# Mutating a nanobody against a Lentzea Agenet domain

The binder covers a surface of strands and loops on an Agenet domain-containing protein from Lentzea. Two tryptophans and several small or aliphatic side chains give this surface a hydrophobic character, and two arginines add positive charge.

Target sequence: MGNVVWLRPPDEEGPAPGRPCLVHSEDEWWEGTVVWEEARRQDGLWWGTATYRKRGEQVTEVHSQHDLRAR

Starting nanobody (VHH): QVQLQESGGGLVQAGGSLRLSCTASGRTISTYAVGWFRQAPGKEREFVATVSWNGVTTDYADSVKGRFTISRDNAKNTVYLQMNSLKPEDTAVYYCAAIDWPPTFDEEDYDYWGQGTQVTVSS

The two are predicted to dock like this:
């Protein structure tokens, strides 16, 4: 059973859906999405909240750009 | 795919002002960070300015800081570069570039590029 969820606001004023990404976790890269913070943190890096599936289980974590790649 | 087209270039006297536009087609630019880069004859292309997708974070090369202002109007699918107090050293082809990711200063990170618009500043 496959499900597709579409969450894009019609006028782009609401919370945007996460951007497609790969998330580095447990020495592997997992397909997911990221919602970036509004600006770089004081460490000079972009941080985002990533949501991905790890062995069938959905995980949501905060990661720096070093652990995220565009896909 | 996003396609970018620069406009607003031309010939201007030193001390003058010019506003470049970078208009996207194919897709909305509202999720893309945008950078401006420039290449003068015989020189490598260099970073000029960036703006994040939401307009909150901007960065500028030291050589243009205080004179150039980057901005975006997502409703018009357009990013602008307002160039004031222009100098002959600003003469270059100006390119806009976009990435669906946080902005960087490195042109190699940008996926989509316009064709460039010539800016010539006479003394």

Numbering is sequential along each chain, with no antibody scheme applied. All structures and outcomes come from comparing computed interfaces, and none is measured.

At the start, the binder's CDR3 lays W101 against target C21, V34, W36, L68, R69 and A70, while P102 meets target W36 and W46, and P103 meets W46. In CDR2, S52, W53 and T57 also rest on W46, with W53 reaching target R19 and W36 as well. Binder D59 and D100 form salt bridges with target R40 and R19, respectively, and T31 in CDR1 makes a backbone hydrogen bond to R19.

Each mutant is compared with the parent, meaning the best design so far.

## S52T

The S52T substitution reduces predicted affinity for the target. In the parent, this CDR2 serine sits against target W46, whereas the mutant cannot be placed with confidence. Threonine keeps the hydroxyl but adds a methyl branch, so a plausible reading is that there is little spare room beside the tryptophan ring. S52 stays.

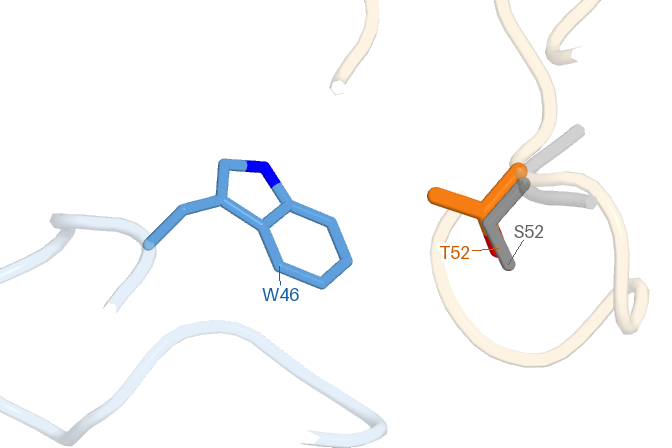
S52T beside target W46, with the old side chain in gray, the new one in orange and target residues in blue. In every panel, a dashed line is a polar contact in that particular model; the text goes by what most predictions agree on, which may be fewer bonds.

## T57E+W101Q+P102F

Next is T57E+W101Q+P102F, which hurts predicted binding. The parent's T57 touches target W46, W101 covers the patch around target V34 and L68, and P102 lies against both target tryptophans. The mutant has no dependable pose. Trading a broad indole ring for a polar amide could be costly, but the three mutations cannot be separated here, and none is kept.

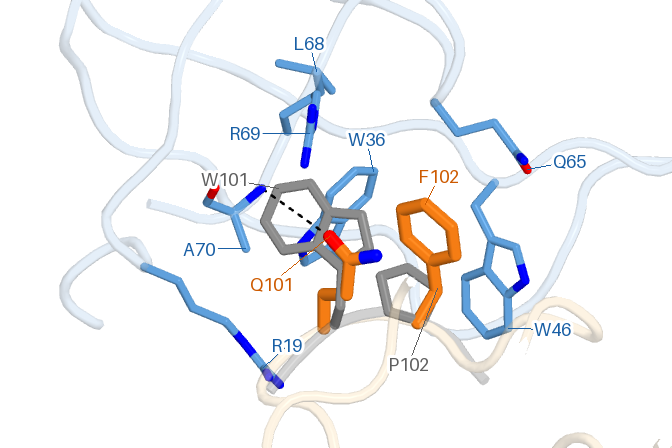
W101Q and P102F with target R19, W36, W46, Q65, L68, R69 and A70.

## P102K

As a result of P102K, much of the predicted affinity is lost. The CDR3 proline offers a compact, nonpolar ring to target W36 and W46, and with lysine the binding geometry becomes uncertain. A long, flexible side chain ending in a charge probably suits this aromatic surface poorly. The parent is unchanged.

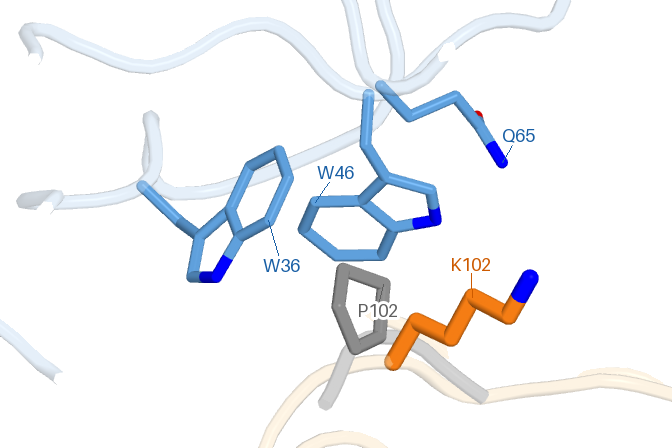
P102K laid onto the parent's pose, with target W36, W46 and Q65.

## V56I

When V56I is modeled, the complex is stabilized. The CDR2 valine only grazes target E38 and A39, and the isoleucine does the same, so the contacts do not explain the gain. Isoleucine keeps the branched shape and adds one carbon, which might cover the edge of this target loop a little better. This mutant becomes the parent.

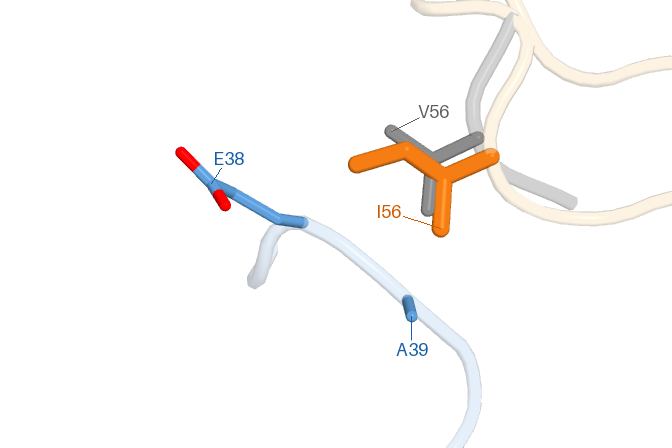
V56I beside target E38 and A39.

## N54S+T57D+P102I

The outcome of N54S+T57D+P102I is a predicted gain in binding. In CDR2, N54 gives up a hydrogen bond to the backbone of target E38, which the serine only brushes. Where T57 touched just W46, D57 packs against target A39, R40 and W46, hydrogen-bonds to the R40 backbone and forms a salt bridge with its side chain. In CDR3, I102 keeps the proline's contacts with W36 and W46 and extends to target Q65.

Other binder residues engage too: I56 now packs against E38, T58 makes a backbone hydrogen bond to R40, and W101 reaches R19. A second carboxylate beside an arginine and a larger hydrophobic group beside the tryptophans both make chemical sense, though the credit belongs to the set. All three mutations enter the parent.

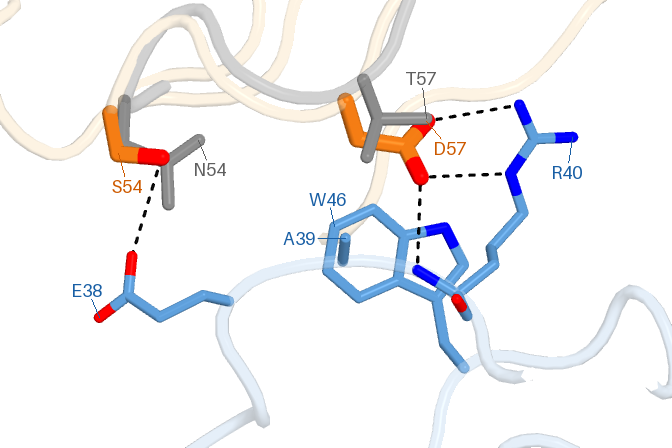
T57D and N54S with target E38, A39, R40 and W46.

## P103L

P103L against the parent: predicted to be far worse. The CDR3 proline rests on target W46, and the leucine mutant yields no reliable arrangement of the two chains. Leucine is also hydrophobic, so that property alone seems insufficient. Proline may matter for its compact ring or for the way it restrains the loop backbone. P103 stays.

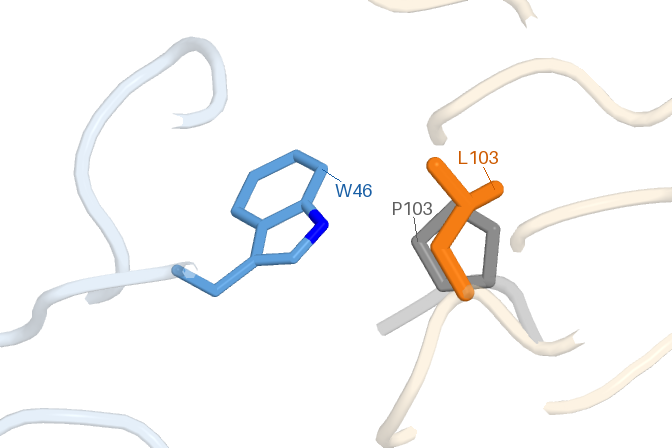
P103L laid onto the parent's pose, with target W46.

## I102D

The I102D substitution sharply reduces predicted affinity. Isoleucine contacts target W36, W46 and Q65, but with aspartate the complex is no longer confidently modeled. A carboxylate is costly to strip of water, and these neighbors offer no positive charge in return. Together with P102K, this suggests that the site disfavors charge of either sign. I102 stays.

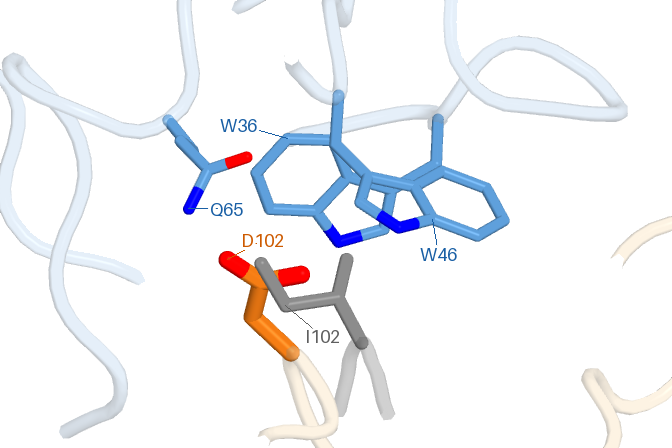
I102D laid onto the parent's pose, with target W36, W46 and Q65.

## T58Y

T58Y makes no real difference to predicted binding. This CDR2 position hydrogen-bonds to target R40 through its backbone, and tyrosine preserves that bond. The much larger ring picks up no contact of its own, which suggests that the side chain lies outside the interface. The parent keeps T58.

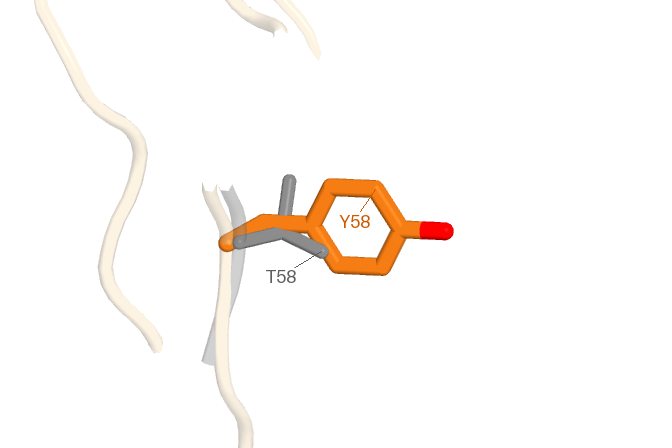
T58Y, with no target residue close enough to be drawn.

## I102T

With I102T, a large amount of predicted affinity is lost. Threonine still touches target W36 and W46, but the contact with Q65 goes, and neighboring binder W101 no longer packs against target R19. Both side chains are beta-branched, yet threonine is shorter and carries a hydroxyl. The position therefore appears to need nonpolar surface, which branching alone does not supply. The mutation is dropped.

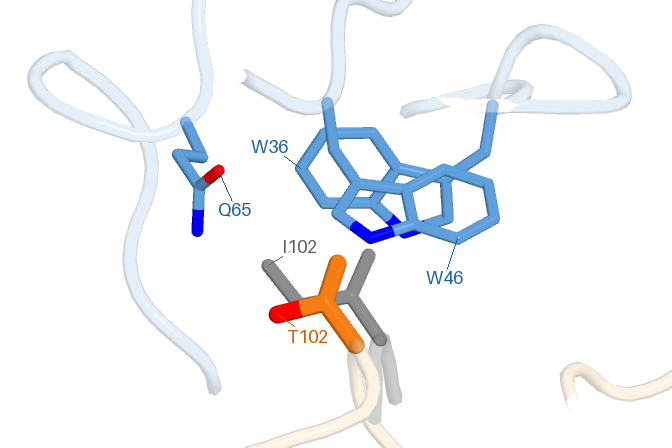
I102T with target W36, W46 and Q65.

## I56M+D59T+P103L

When I56M+D59T+P103L is modeled, the complex is strongly destabilized. In the parent, I56 leans on target E38, D59 pairs with R40 and P103 meets W46, while the mutant's placement is unresolved. Threonine cannot reproduce the salt bridge, but P103L already causes a large predicted loss alone. Little can be concluded about the other two mutations, and none is carried forward.

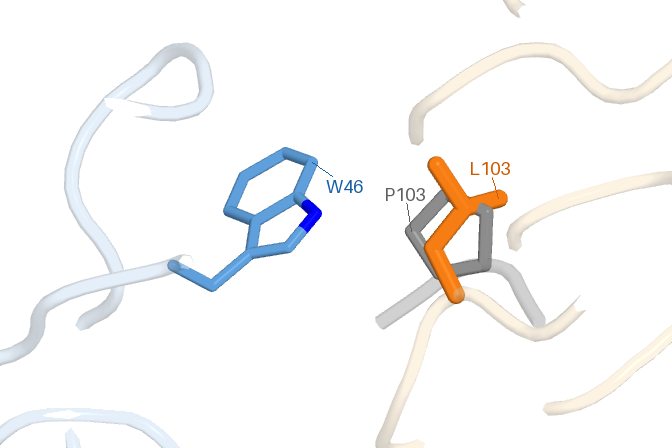
P103L laid onto the parent's pose, with target W46.

## T31E+W53F+I102Q

The outcome of T31E+W53F+I102Q is a large predicted loss of binding. The parent's T31 makes a backbone hydrogen bond to target R19, W53 spans R19, W36 and W46, and I102 shares those two tryptophans. No trustworthy pose emerges for the mutant. Phenylalanine offers a smaller ring, and glutamine brings polarity to a site that seems to disfavor it, but the individual costs are unknown. The parent stands.

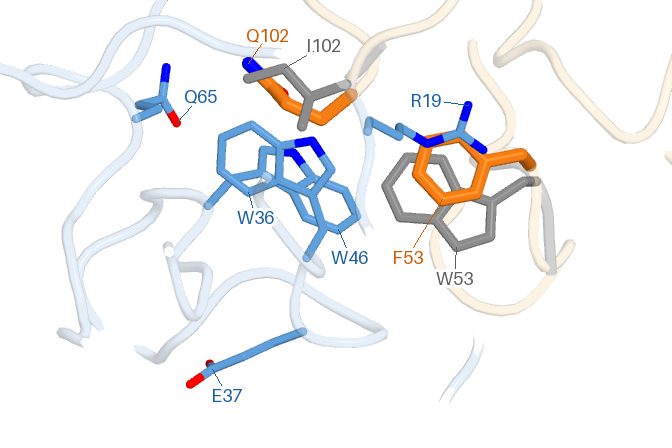
I102Q and W53F with target R19, W36, E37, W46 and Q65.

## T58N

T58N against the parent: predicted to be equivalent. Asparagine retains the backbone hydrogen bond to target R40 and adds nothing new. Threonine, tyrosine and asparagine differ widely in size and chemistry, so their similar results suggest that the main chain does the work at this position. T58 remains.

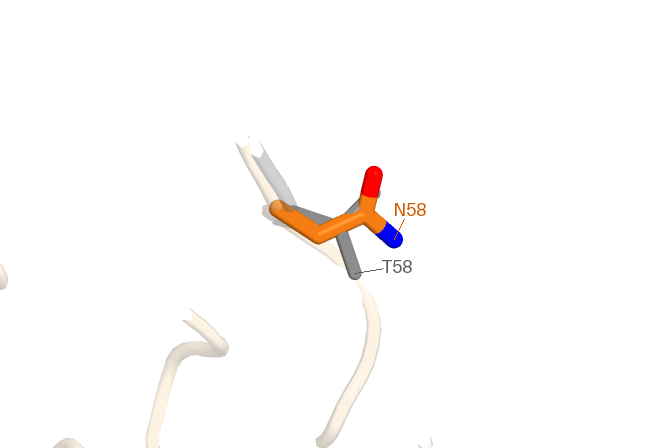
T58N, with no target residue near enough to be shown.

## W101Q

The W101Q substitution greatly reduces predicted affinity. At this CDR3 position, tryptophan covers target R19, C21, V34, W36, L68, R69 and A70, whereas glutamine only skims R19 and A70. A small polar amide evidently cannot replace the broad face that the indole presents to this largely hydrophobic patch. Made alone here, the mutation points to W101 as an anchor, and the tryptophan stays.

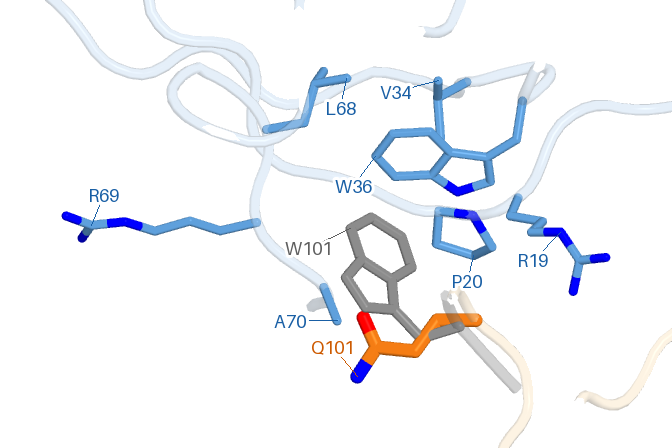
W101Q with target R19, P20, V34, W36, L68, R69 and A70.

## S54R+D57N+D59Y

Next is S54R+D57N+D59Y, which badly hurts predicted binding. In the parent, S54 lightly touches target E38, and D57 and D59 both form salt bridges with target R40. The mutant has no well-defined pose. It removes both negative charges and adds a positive one to the same loop, which probably makes CDR2 a poorer partner for R40. No single mutation can be blamed, and all are discarded.

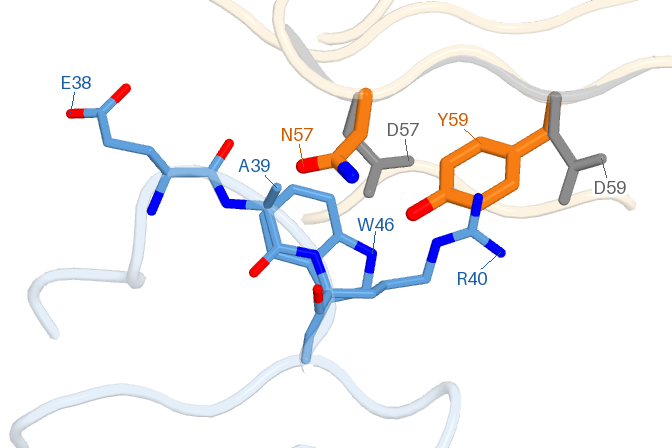
D57N and D59Y laid onto the parent's pose, with target E38, A39, R40 and W46.

## D59Y

As a result of D59Y alone, a great deal of predicted affinity is lost. Tyrosine does engage the target, packing against R40 and hydrogen-bonding to R40 and W46. However, the aspartate's salt bridge disappears, as does the backbone hydrogen bond from binder T58 to R40. The new contacts apparently cannot make up for a short, charged side chain and the local geometry it supports. D59 stays.

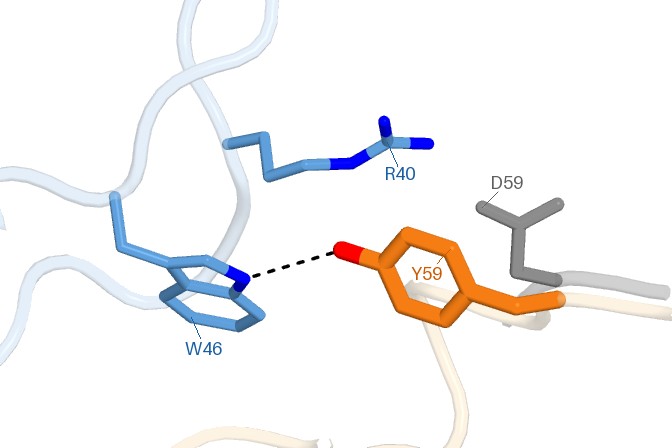
D59Y with target R40 and W46.

## D57R+D59E+D100E

When D57R+D59E+D100E is modeled, the complex is severely destabilized. The parent's D57 and D59 pair with target R40, and D100 pairs with target R19. The mutant cannot be positioned reliably. An arginine at 57 would be expected to repel R40, while the glutamates keep their charge but carry it one carbon farther out. Whether either glutamate would be tolerated alone is unresolved, and the aspartates are retained.

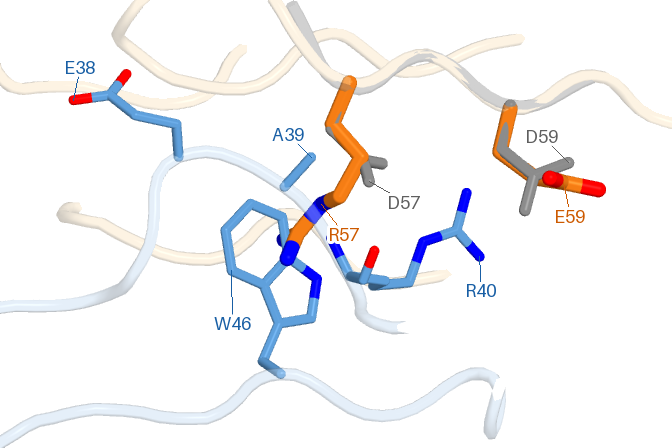
D57R and D59E laid onto the parent's pose, with target E38, A39, R40 and W46.

## S54L+I56R+I102S

The outcome of S54L+I56R+I102S is a steep drop in predicted binding. The parent's S54 and I56 lie by target E38, and I102 contacts W36, W46 and Q65. The mutant's pose is too uncertain to show whether R56 could pair with E38. Serine at 102 is small and polar, so it may repeat the problem seen with threonine, though the CDR2 mutations could also contribute. None is kept.

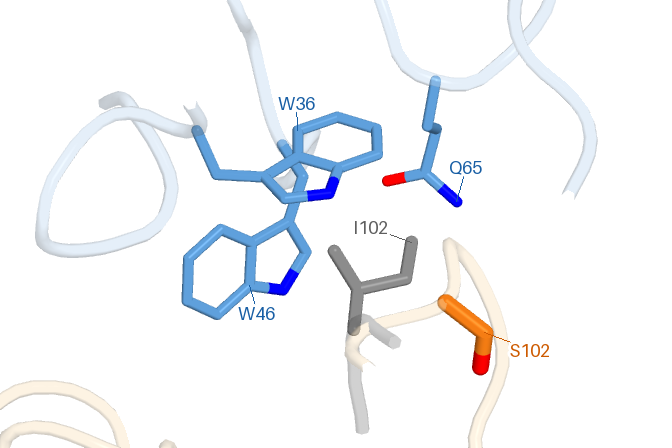
I102S laid onto the parent's pose, with target W36, W46 and Q65.

## S54G

S54G against the parent: predicted to be about the same. Serine makes only glancing contact with target E38, and glycine has no persistent contact with the target. The serine side chain thus seems to contribute little, although this does not show that larger residues would fit. The parent keeps S54.

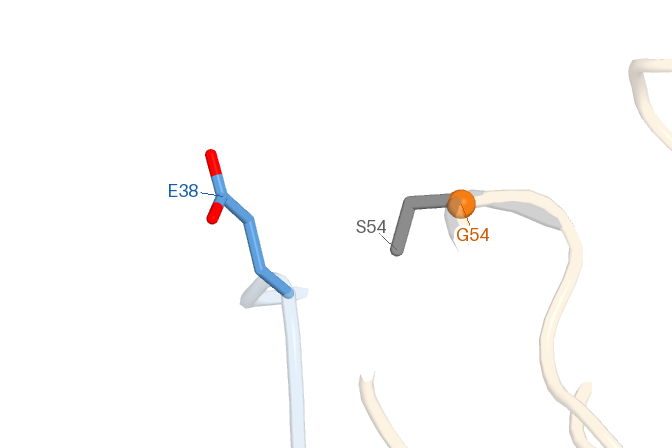
S54G beside target E38.

## The best design

The best design carries N54S+V56I+T57D+P102I. Its interface is modeled with confidence, and it is predicted to bind far better than the starting nanobody.

Final sequence: QVQLQESGGGLVQAGGSLRLSCTASGRTISTYAVGWFRQAPGKEREFVATVSWSGIDTDYADSVKGRFTISRDNAKNTVYLQMNSLKPEDTAVYYCAAIDWIPTFDEEDYDYWGQGTQVTVSS

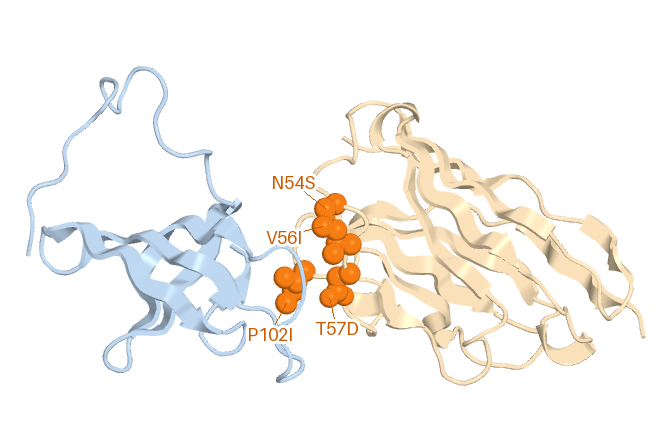
The whole final complex, with the target in pale blue, the binder in pale orange and the side chains that differ from the start as orange spheres.

## What this target wants from a binder

The predictions favor a hydrophobic CDR3 over the patch around target W36 and W46. That means a broad aromatic ring at binder 101, supplied by tryptophan, a nonpolar side chain such as isoleucine at 102, and proline at 103. In CDR2, they favor a small serine at 52 against W46 and isoleucine at 56 beside target E38. Binder W53 spans both target tryptophans and R19, though it is never mutated alone.

The favored design also meets the target's arginines with acids: D57 and D59 at R40, and D100 at R19. Of these, only D59 is tested in isolation. Binder T31 and T58 add backbone hydrogen bonds. Position 58 accepts quite different side chains, and position 54 does equally well with serine or glycine.

The predictions argue against charged or small polar residues at 102, glutamine at 101, leucine at 103 and even one added methyl at 52. They also disfavor giving up the salt bridge at 59, even for a tyrosine that makes new contacts.